Substitutions in a minibinder against an Alteromonas STAS/SEC14 domain-containing protein

Target sequence, possibly a single domain of the protein: MLFARLKGTWNKEAAVSFAQRFKAQAAPLVERPWGHVVYLDDWDLCSPDMFPVIESLVEWCIDNNLKRAAQIYTPSAMKRQFLDRMVVEEMGDFTRACFDCEEAALAWLESELENLDHK

Starting binder, 82 residues: SEDEELREILLRSLEAELEYLSEVIERLRREGGDPDDIRRFVEKYEAFLEVYRRIRAGMSYSEFAELMERDPELARKVLRPN

The predicted pose of the binder on its target:
């Protein structure tokens, strides 16, 4: 399981740097179904040219066996709508879910990933 | 265009946030909620309204993103829900 914490106002360069580091950290996991947790409360959105970079990262993750993504943030219409724009809700075996606390997110991921262990 | 699509999403998001905050403020006032909470929600409402007015007046999404970068206090009120 891979953990990430996004902070601040992002431009394209920040998104490219994050994507490169994230792929490197995910590399040991891609041979099997995996999940990730992302903390978004301190993330202040981004410039418009960052969105395609994040969308490409999401596509790469799904193509490389990411099955479950847990997004942790205090609910807001703005953050939800922009995240919905950047990340598909489901595709094949992949799905994501939103949580307002870490405990619920981890419980969901553990349950979901255990159910997927049946290759 | 990408900028126009993002601007439209932003506009709808701001409308939803303003409606939500108005309902919360009204409920807290009606039910005798903590004055400090009411004040914080009103300040947030005013920040959303300021950005909403600029978007309605023609500010593009790119210009909004630049504003958020140069005004961290406004960004904190608008981009973080609490």

The site on the target combined a hydrophobic patch (Pro48, Phe51, Met78 and Phe82), bordered by Ala77, Gln81 and Arg85, with a loop running from Asp41 to Ser47 that was rich in aspartate. The four-helix binder laid helices 1 and 3 against the patch, and helix 4 and its tail against the loop. All structures and binding changes described here were predicted by computation, not observed in experiments.

The first trial made p.Leu79Val in binder helix 4, where the leucine packed against target Asp44 and Leu45. The result was a predicted loss, and the starting design remained the running best. No reliable binding arrangement emerged, perhaps because the shorter valine could not reach across to the loop.

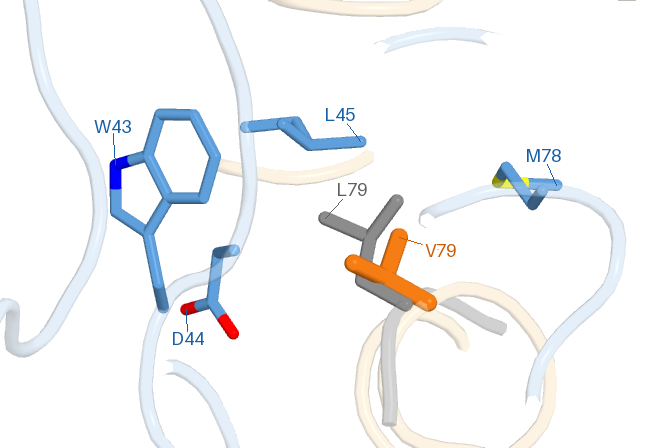
The p.Leu79Val site with target Trp43, Asp44, Leu45 and Met78, showing the old side chain in gray, the new in orange and target residues in blue. These views use one predicted model apiece and draw its polar contacts as dashes; a bond that most other predictions lack is treated as absent in the text.

The second trial combined p.Glu69Gln/p.Arg80Met. Binder Glu69, in helix 3, touched target Thr9, while Arg80, in the tail, hydrogen-bonded to the backbone of target Asp42 and formed salt bridges with Asp42 and Asp44. Predicted binding was essentially unchanged, and the pair was not retained. Gln69 still touched Thr9, but Met80 only grazed the aspartates. The salt bridges may have been worth little, as is common near solvent, unless one substitution offset the other.

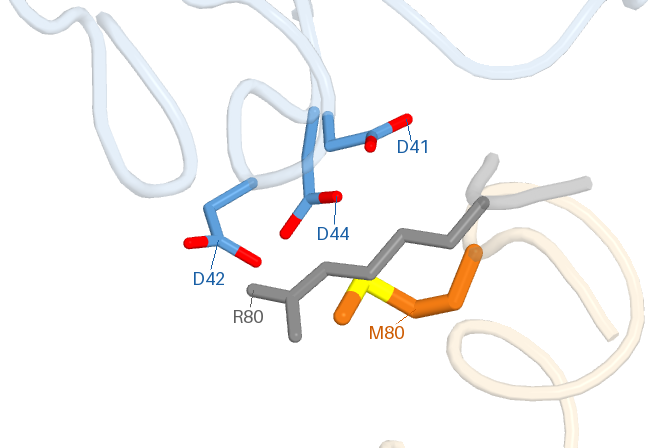
The p.Arg80Met substitution beside target Asp41, Asp42 and Asp44.

Next came p.Glu17Trp in binder helix 1. The glutamate lay against target Ala77 and hydrogen-bonded to the backbone of Ala77 and Met78. The variant scored far below the running best and had no dependable pose. A carboxylate can accept hydrogen bonds from exposed backbone amides near the start of a helix, a role the bulky indole probably could not fill.

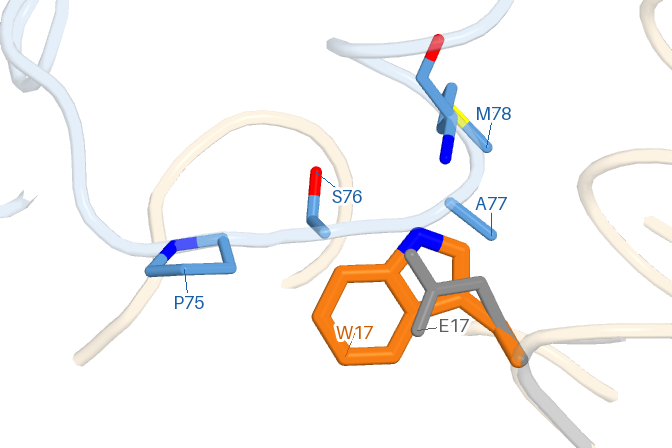
The p.Glu17Trp variant overlaid on the earlier pose, near target Ser76, Ala77 and Met78.

One turn earlier in that helix, p.Ser13Ala replaced a serine that touched target Met78 and hydrogen-bonded to Gln81. The modelled interface improved, and this variant became the running best. Ala13 nestled against target Ala77, Met78 and Gln81. A small nonpolar group apparently suited this spot better than a hydroxyl, and alanine also favors helix formation.

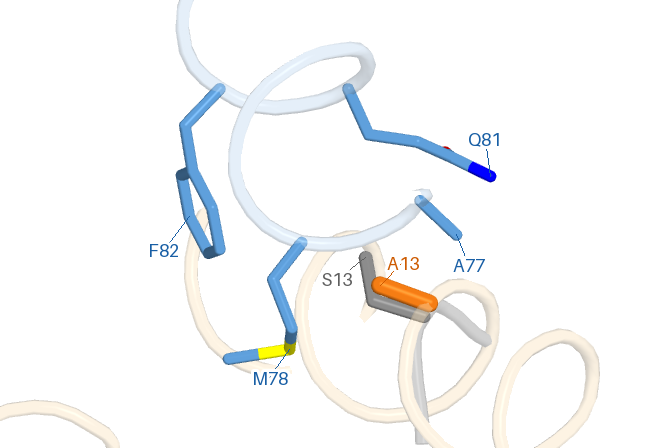
The p.Ser13Ala substitution among target Ala77, Met78, Gln81 and Phe82.

The fifth trial paired p.Glu5Asp/p.Arg80Asn. Binder Glu5, in helix 1, packed and formed a salt bridge with target Arg85, and Arg80 engaged target Asp42 and Asp44. Together the substitutions were predicted to weaken binding. Asp5 made no lasting contact, Asn80 merely brushed the target, and binder Pro81 left target Asp41. The earlier tolerance of Met80 pointed toward the shortened residue 5, but neither substitution was tested alone.

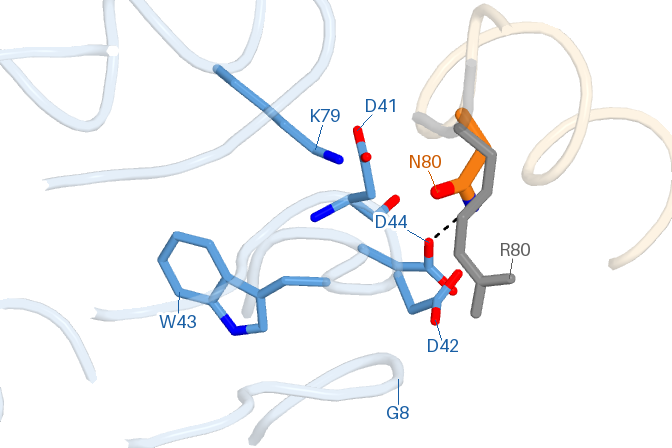
The p.Arg80Asn substitution near target Asp41, Asp42, Asp44 and Lys79.

In binder helix 1, p.Ile9Asp exchanged a side chain that rested on target Gln81, Phe82 and Arg85. This brought a predicted loss. Asp9 still touched Gln81 and Phe82, and added a hydrogen bond to Gln81 and a salt bridge with Arg85. These evidently did not repay the cost of replacing hydrophobic packing with a charge beside an aromatic ring.

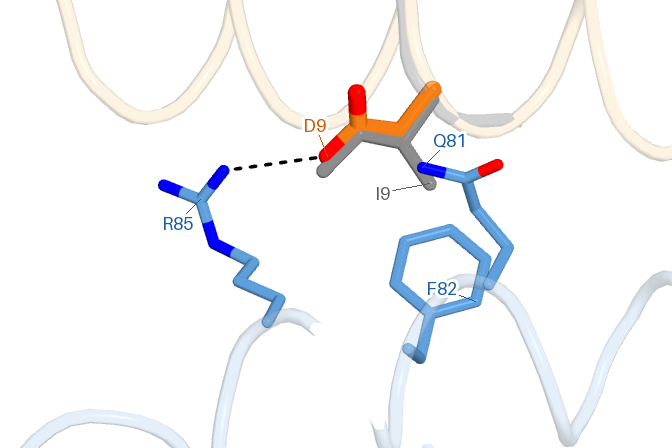
The p.Ile9Asp substitution facing target Gln81, Phe82 and Arg85.

The seventh trial, p.Val78Ala, concerned a residue of binder helix 4 that lightly touched target Met78. It scored below the running best. Ala78 had no persistent target contact, suggesting that even marginal coverage of the methionine was useful, or that valine helped to seat its own helix.

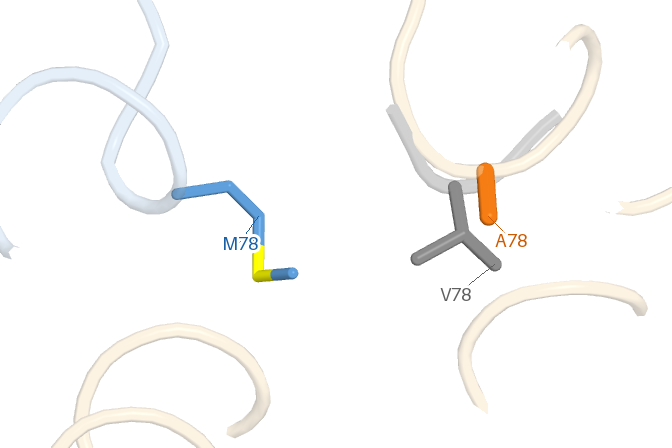
The p.Val78Ala substitution opposite target Met78.

In binder helix 3, p.Tyr61Phe removed a hydroxyl. The tyrosine hydrogen-bonded to the backbone of target Cys46 and packed against Pro48, Phe51 and Phe82. The modelled interface deteriorated sharply. Phe61 preserved the packing but could not make the hydrogen bond, which implicated that bond as an anchor at the edge of the hydrophobic patch.

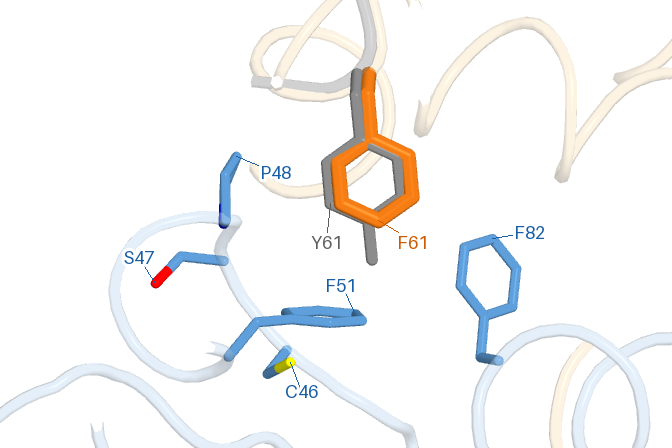
The p.Tyr61Phe substitution with target Cys46, Pro48, Phe51 and Phe82.

The ninth trial made p.Ile25Val, at a position in binder helix 1 with no stable target contact. Predicted binding stayed about level, and isoleucine was kept. Valine also remained clear of the target, so the missing methyl group presumably mattered little.

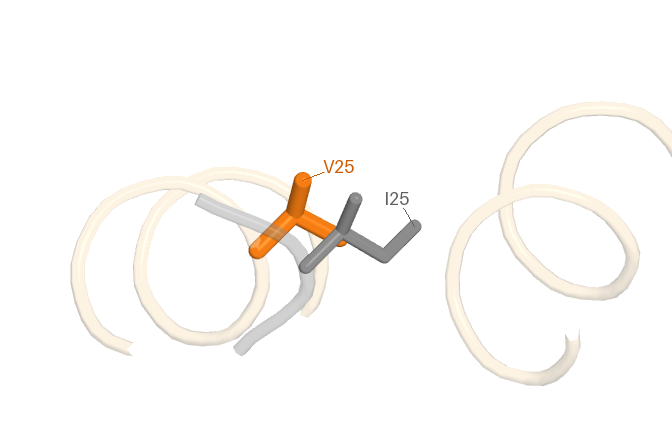
The p.Ile25Val substitution, with no target residue close enough to draw.

The substitution p.Leu10Met altered a residue of binder helix 1 that packed against both target Met78 and Phe82. A large predicted loss followed. Met10 retained only Met78, while binder Tyr61 lost target Phe51 and binder Pro81 lost target Asp41. Hydrophobicity alone seemed insufficient, and the branched shape of leucine probably filled this space better than a flexible, linear chain.

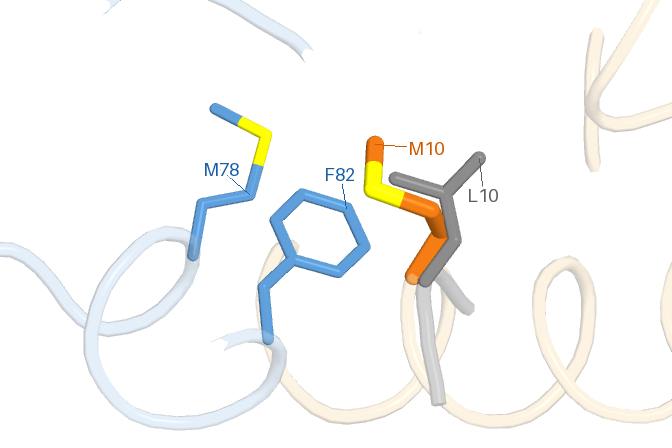
The p.Leu10Met substitution against target Met78 and Phe82.

The eleventh trial, p.Tyr61Ile, returned to the binder tyrosine that bonded to target Cys46 and covered Pro48, Phe51 and Phe82. It was predicted to weaken binding. Ile61 kept Pro48 and Phe82 but lost Phe51 and the hydrogen bond. The pose shifted, separating binder Glu5 from target Arg85 and bringing binder Phe64 onto target Met78 and Phe82. That repacking may explain why the penalty was milder than with Phe61.

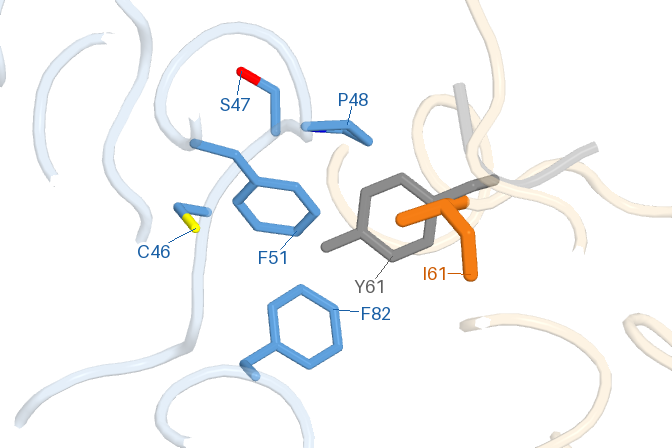
The p.Tyr61Ile substitution with target Cys46, Pro48, Phe51 and Phe82.

A charge reversal, p.Glu8Arg, was then made in binder helix 1, where the glutamate had no regular partner on the target. The variant scored about the same as the running best and was set aside. Arg8 found no partner either, so charge here appeared unimportant.

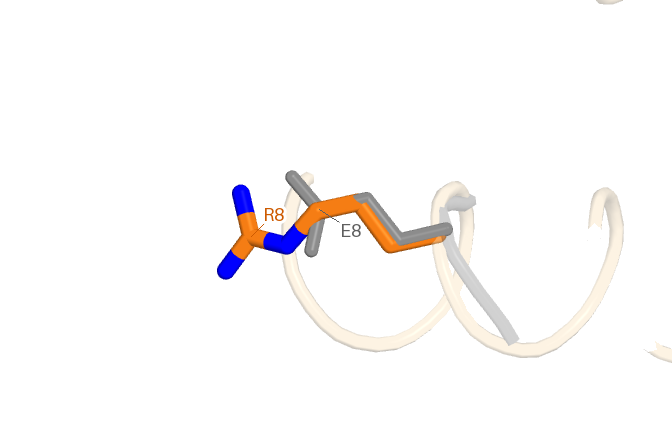
The p.Glu8Arg substitution, with no target residue near enough to show.

The thirteenth trial made p.Ala75Arg in binder helix 4, where the alanine had no regular partner on the target. It produced a predicted gain and was carried forward alongside Ala13. Arg75 packed against target Asp44 and formed a salt bridge with it. The long, positively charged side chain probably succeeded by reaching an acidic surface that alanine could not.

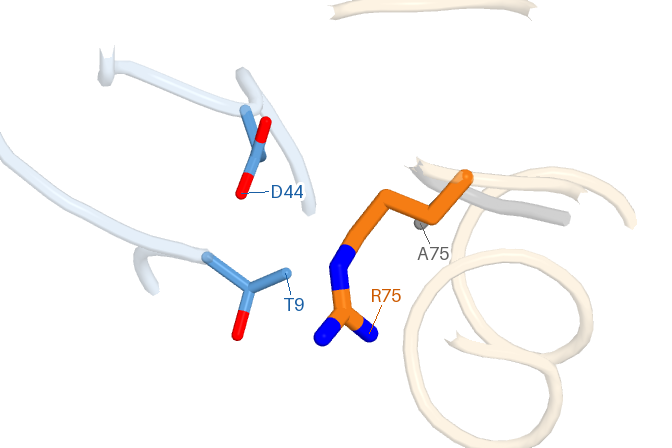
The p.Ala75Arg substitution near target Thr9 and Asp44.

With p.Ile9Asn, the binder isoleucine lying on target Gln81, Phe82 and Arg85 was replaced again. The modelled interface deteriorated markedly. Asn9 touched only Gln81. Both polar replacements thus fared worse than isoleucine, and neutral asparagine lacked the salt bridge that may have partly compensated in the aspartate variant.

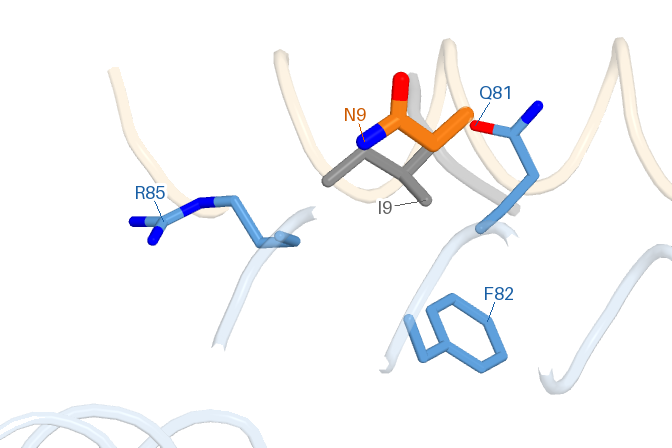
The p.Ile9Asn substitution facing target Gln81, Phe82 and Arg85.

Next, p.Leu10Lys replaced the binder leucine that contacted target Met78 and Phe82. This variant scored far below the running best, and its placement on the target was uncertain. Like methionine, lysine lacked the branching of leucine, and it would probably also have buried a charge among nonpolar groups.

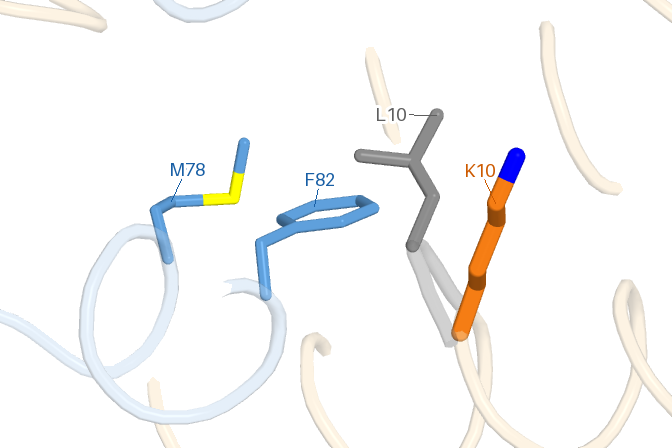
The p.Leu10Lys variant overlaid on the earlier pose, beside target Met78 and Phe82.

The sixteenth trial made p.Ala13Leu, where the binder alanine now touched target Met78 and Gln81. The predicted loss was large, and no convincing pose was found. The helices of the two proteins probably approached too closely here to admit leucine.

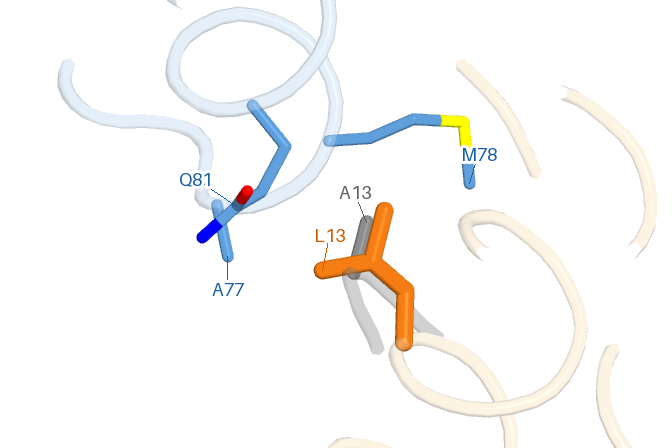
The p.Ala13Leu substitution with target Ala77, Met78 and Gln81.

At the same binder position, p.Ala13Gln offered a polar side chain to target Met78 and Gln81. It was predicted to weaken binding greatly, again without a trustworthy pose. Since polar and nonpolar replacements both failed where serine and alanine had fitted, size was the likely constraint.

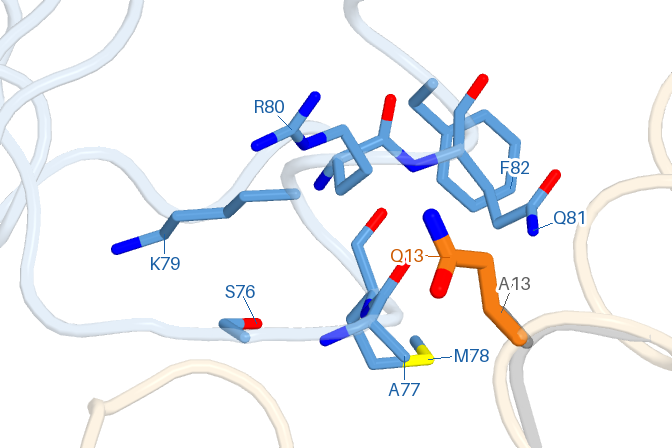
The p.Ala13Gln variant overlaid on the earlier pose, near target Ala77, Met78, Gln81 and Phe82.

The eighteenth trial made p.Leu79Phe. In the running best, this binder leucine packed against target Asp44, Leu45 and Met78, and its backbone hydrogen-bonded to target Lys79. The modelled interface improved, and the substitution was retained. Phe79 kept the same partners, while peripheral contacts rearranged, including a salt bridge gained between binder Glu2 and target Arg85. The contacts alone did not explain the gain, but fuller packing by the ring would fit the opposite result with valine.

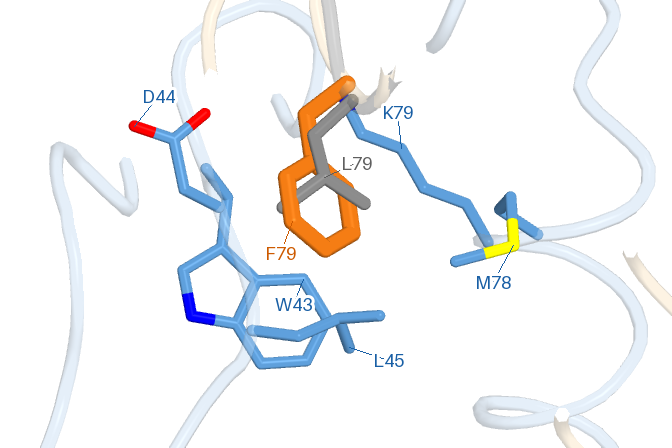
The p.Leu79Phe substitution with target Asp44, Leu45, Met78 and Lys79.

The nineteenth trial combined p.Ala16Leu/p.Arg27Val in binder helix 1. Ala16 just grazed target Ala77, and Arg27 made no sustained target contact. The pair scored above the running best, and both were kept. Leu16 packed against target Ala77 and Gln81, although binder Leu14 and Glu17 ceased packing against target Met78. Val27 stayed off the interface, making Leu16 the more plausible contributor, but the two effects were not separated.

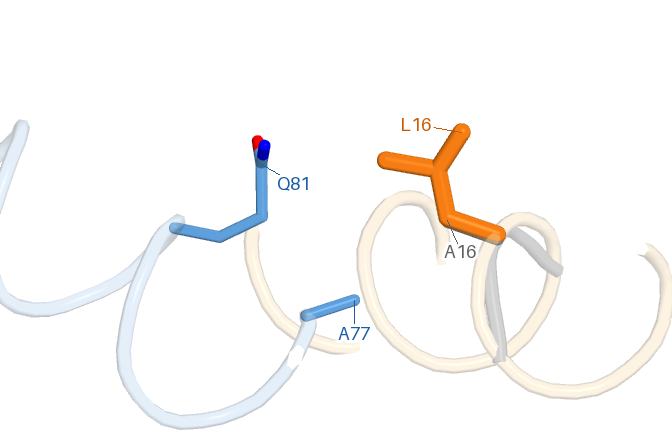
The p.Ala16Leu substitution beside target Ala77 and Gln81.

The best design overall carried p.Ser13Ala/p.Ala16Leu/p.Arg27Val/p.Ala75Arg/p.Leu79Phe. It scored far above the starting binder, with a confidently predicted interface.

Final binder: SEDEELREILLRALELELEYLSEVIEVLRREGGDPDDIRRFVEKYEAFLEVYRRIRAGMSYSEFAELMERDPELRRKVFRPN

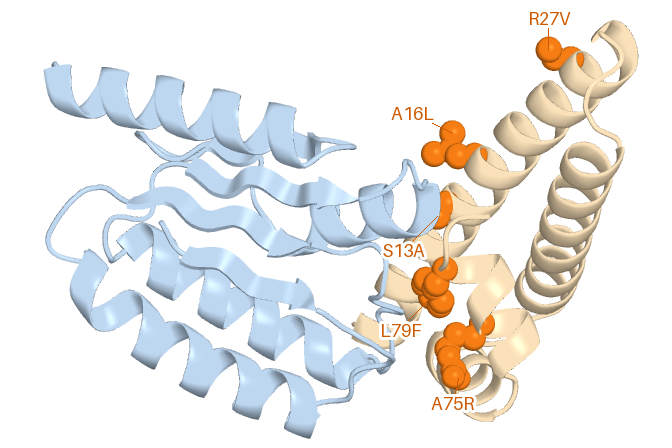
The final complex, with the target in pale blue, the binder in pale orange and side chains differing from the start as orange spheres.

The predictions favored closely fitted hydrophobic coverage of target Met78 and Phe82, supplied by binder Ile9, Leu10 and Val78, with Leu6 extending onto target Pro48 and Phe51. Binder position 13 called for a very small side chain, ideally alanine, whereas position 16 accommodated leucine and position 79 preferred phenylalanine. The favored polar anchors were binder Tyr61 and Glu17, both bonded to target backbone, and Arg75, paired with target Asp44. A glutamate at binder position 5, long enough to reach target Arg85, may also have helped.

The predictions disfavored polar residues at binder position 9, unbranched or charged ones at 10, bulk at 13, tryptophan at 17, loss of the hydroxyl at 61, and smaller side chains at 78 and 79. The substitutions tried at binder positions 8 and 25, away from the target, made little predicted difference.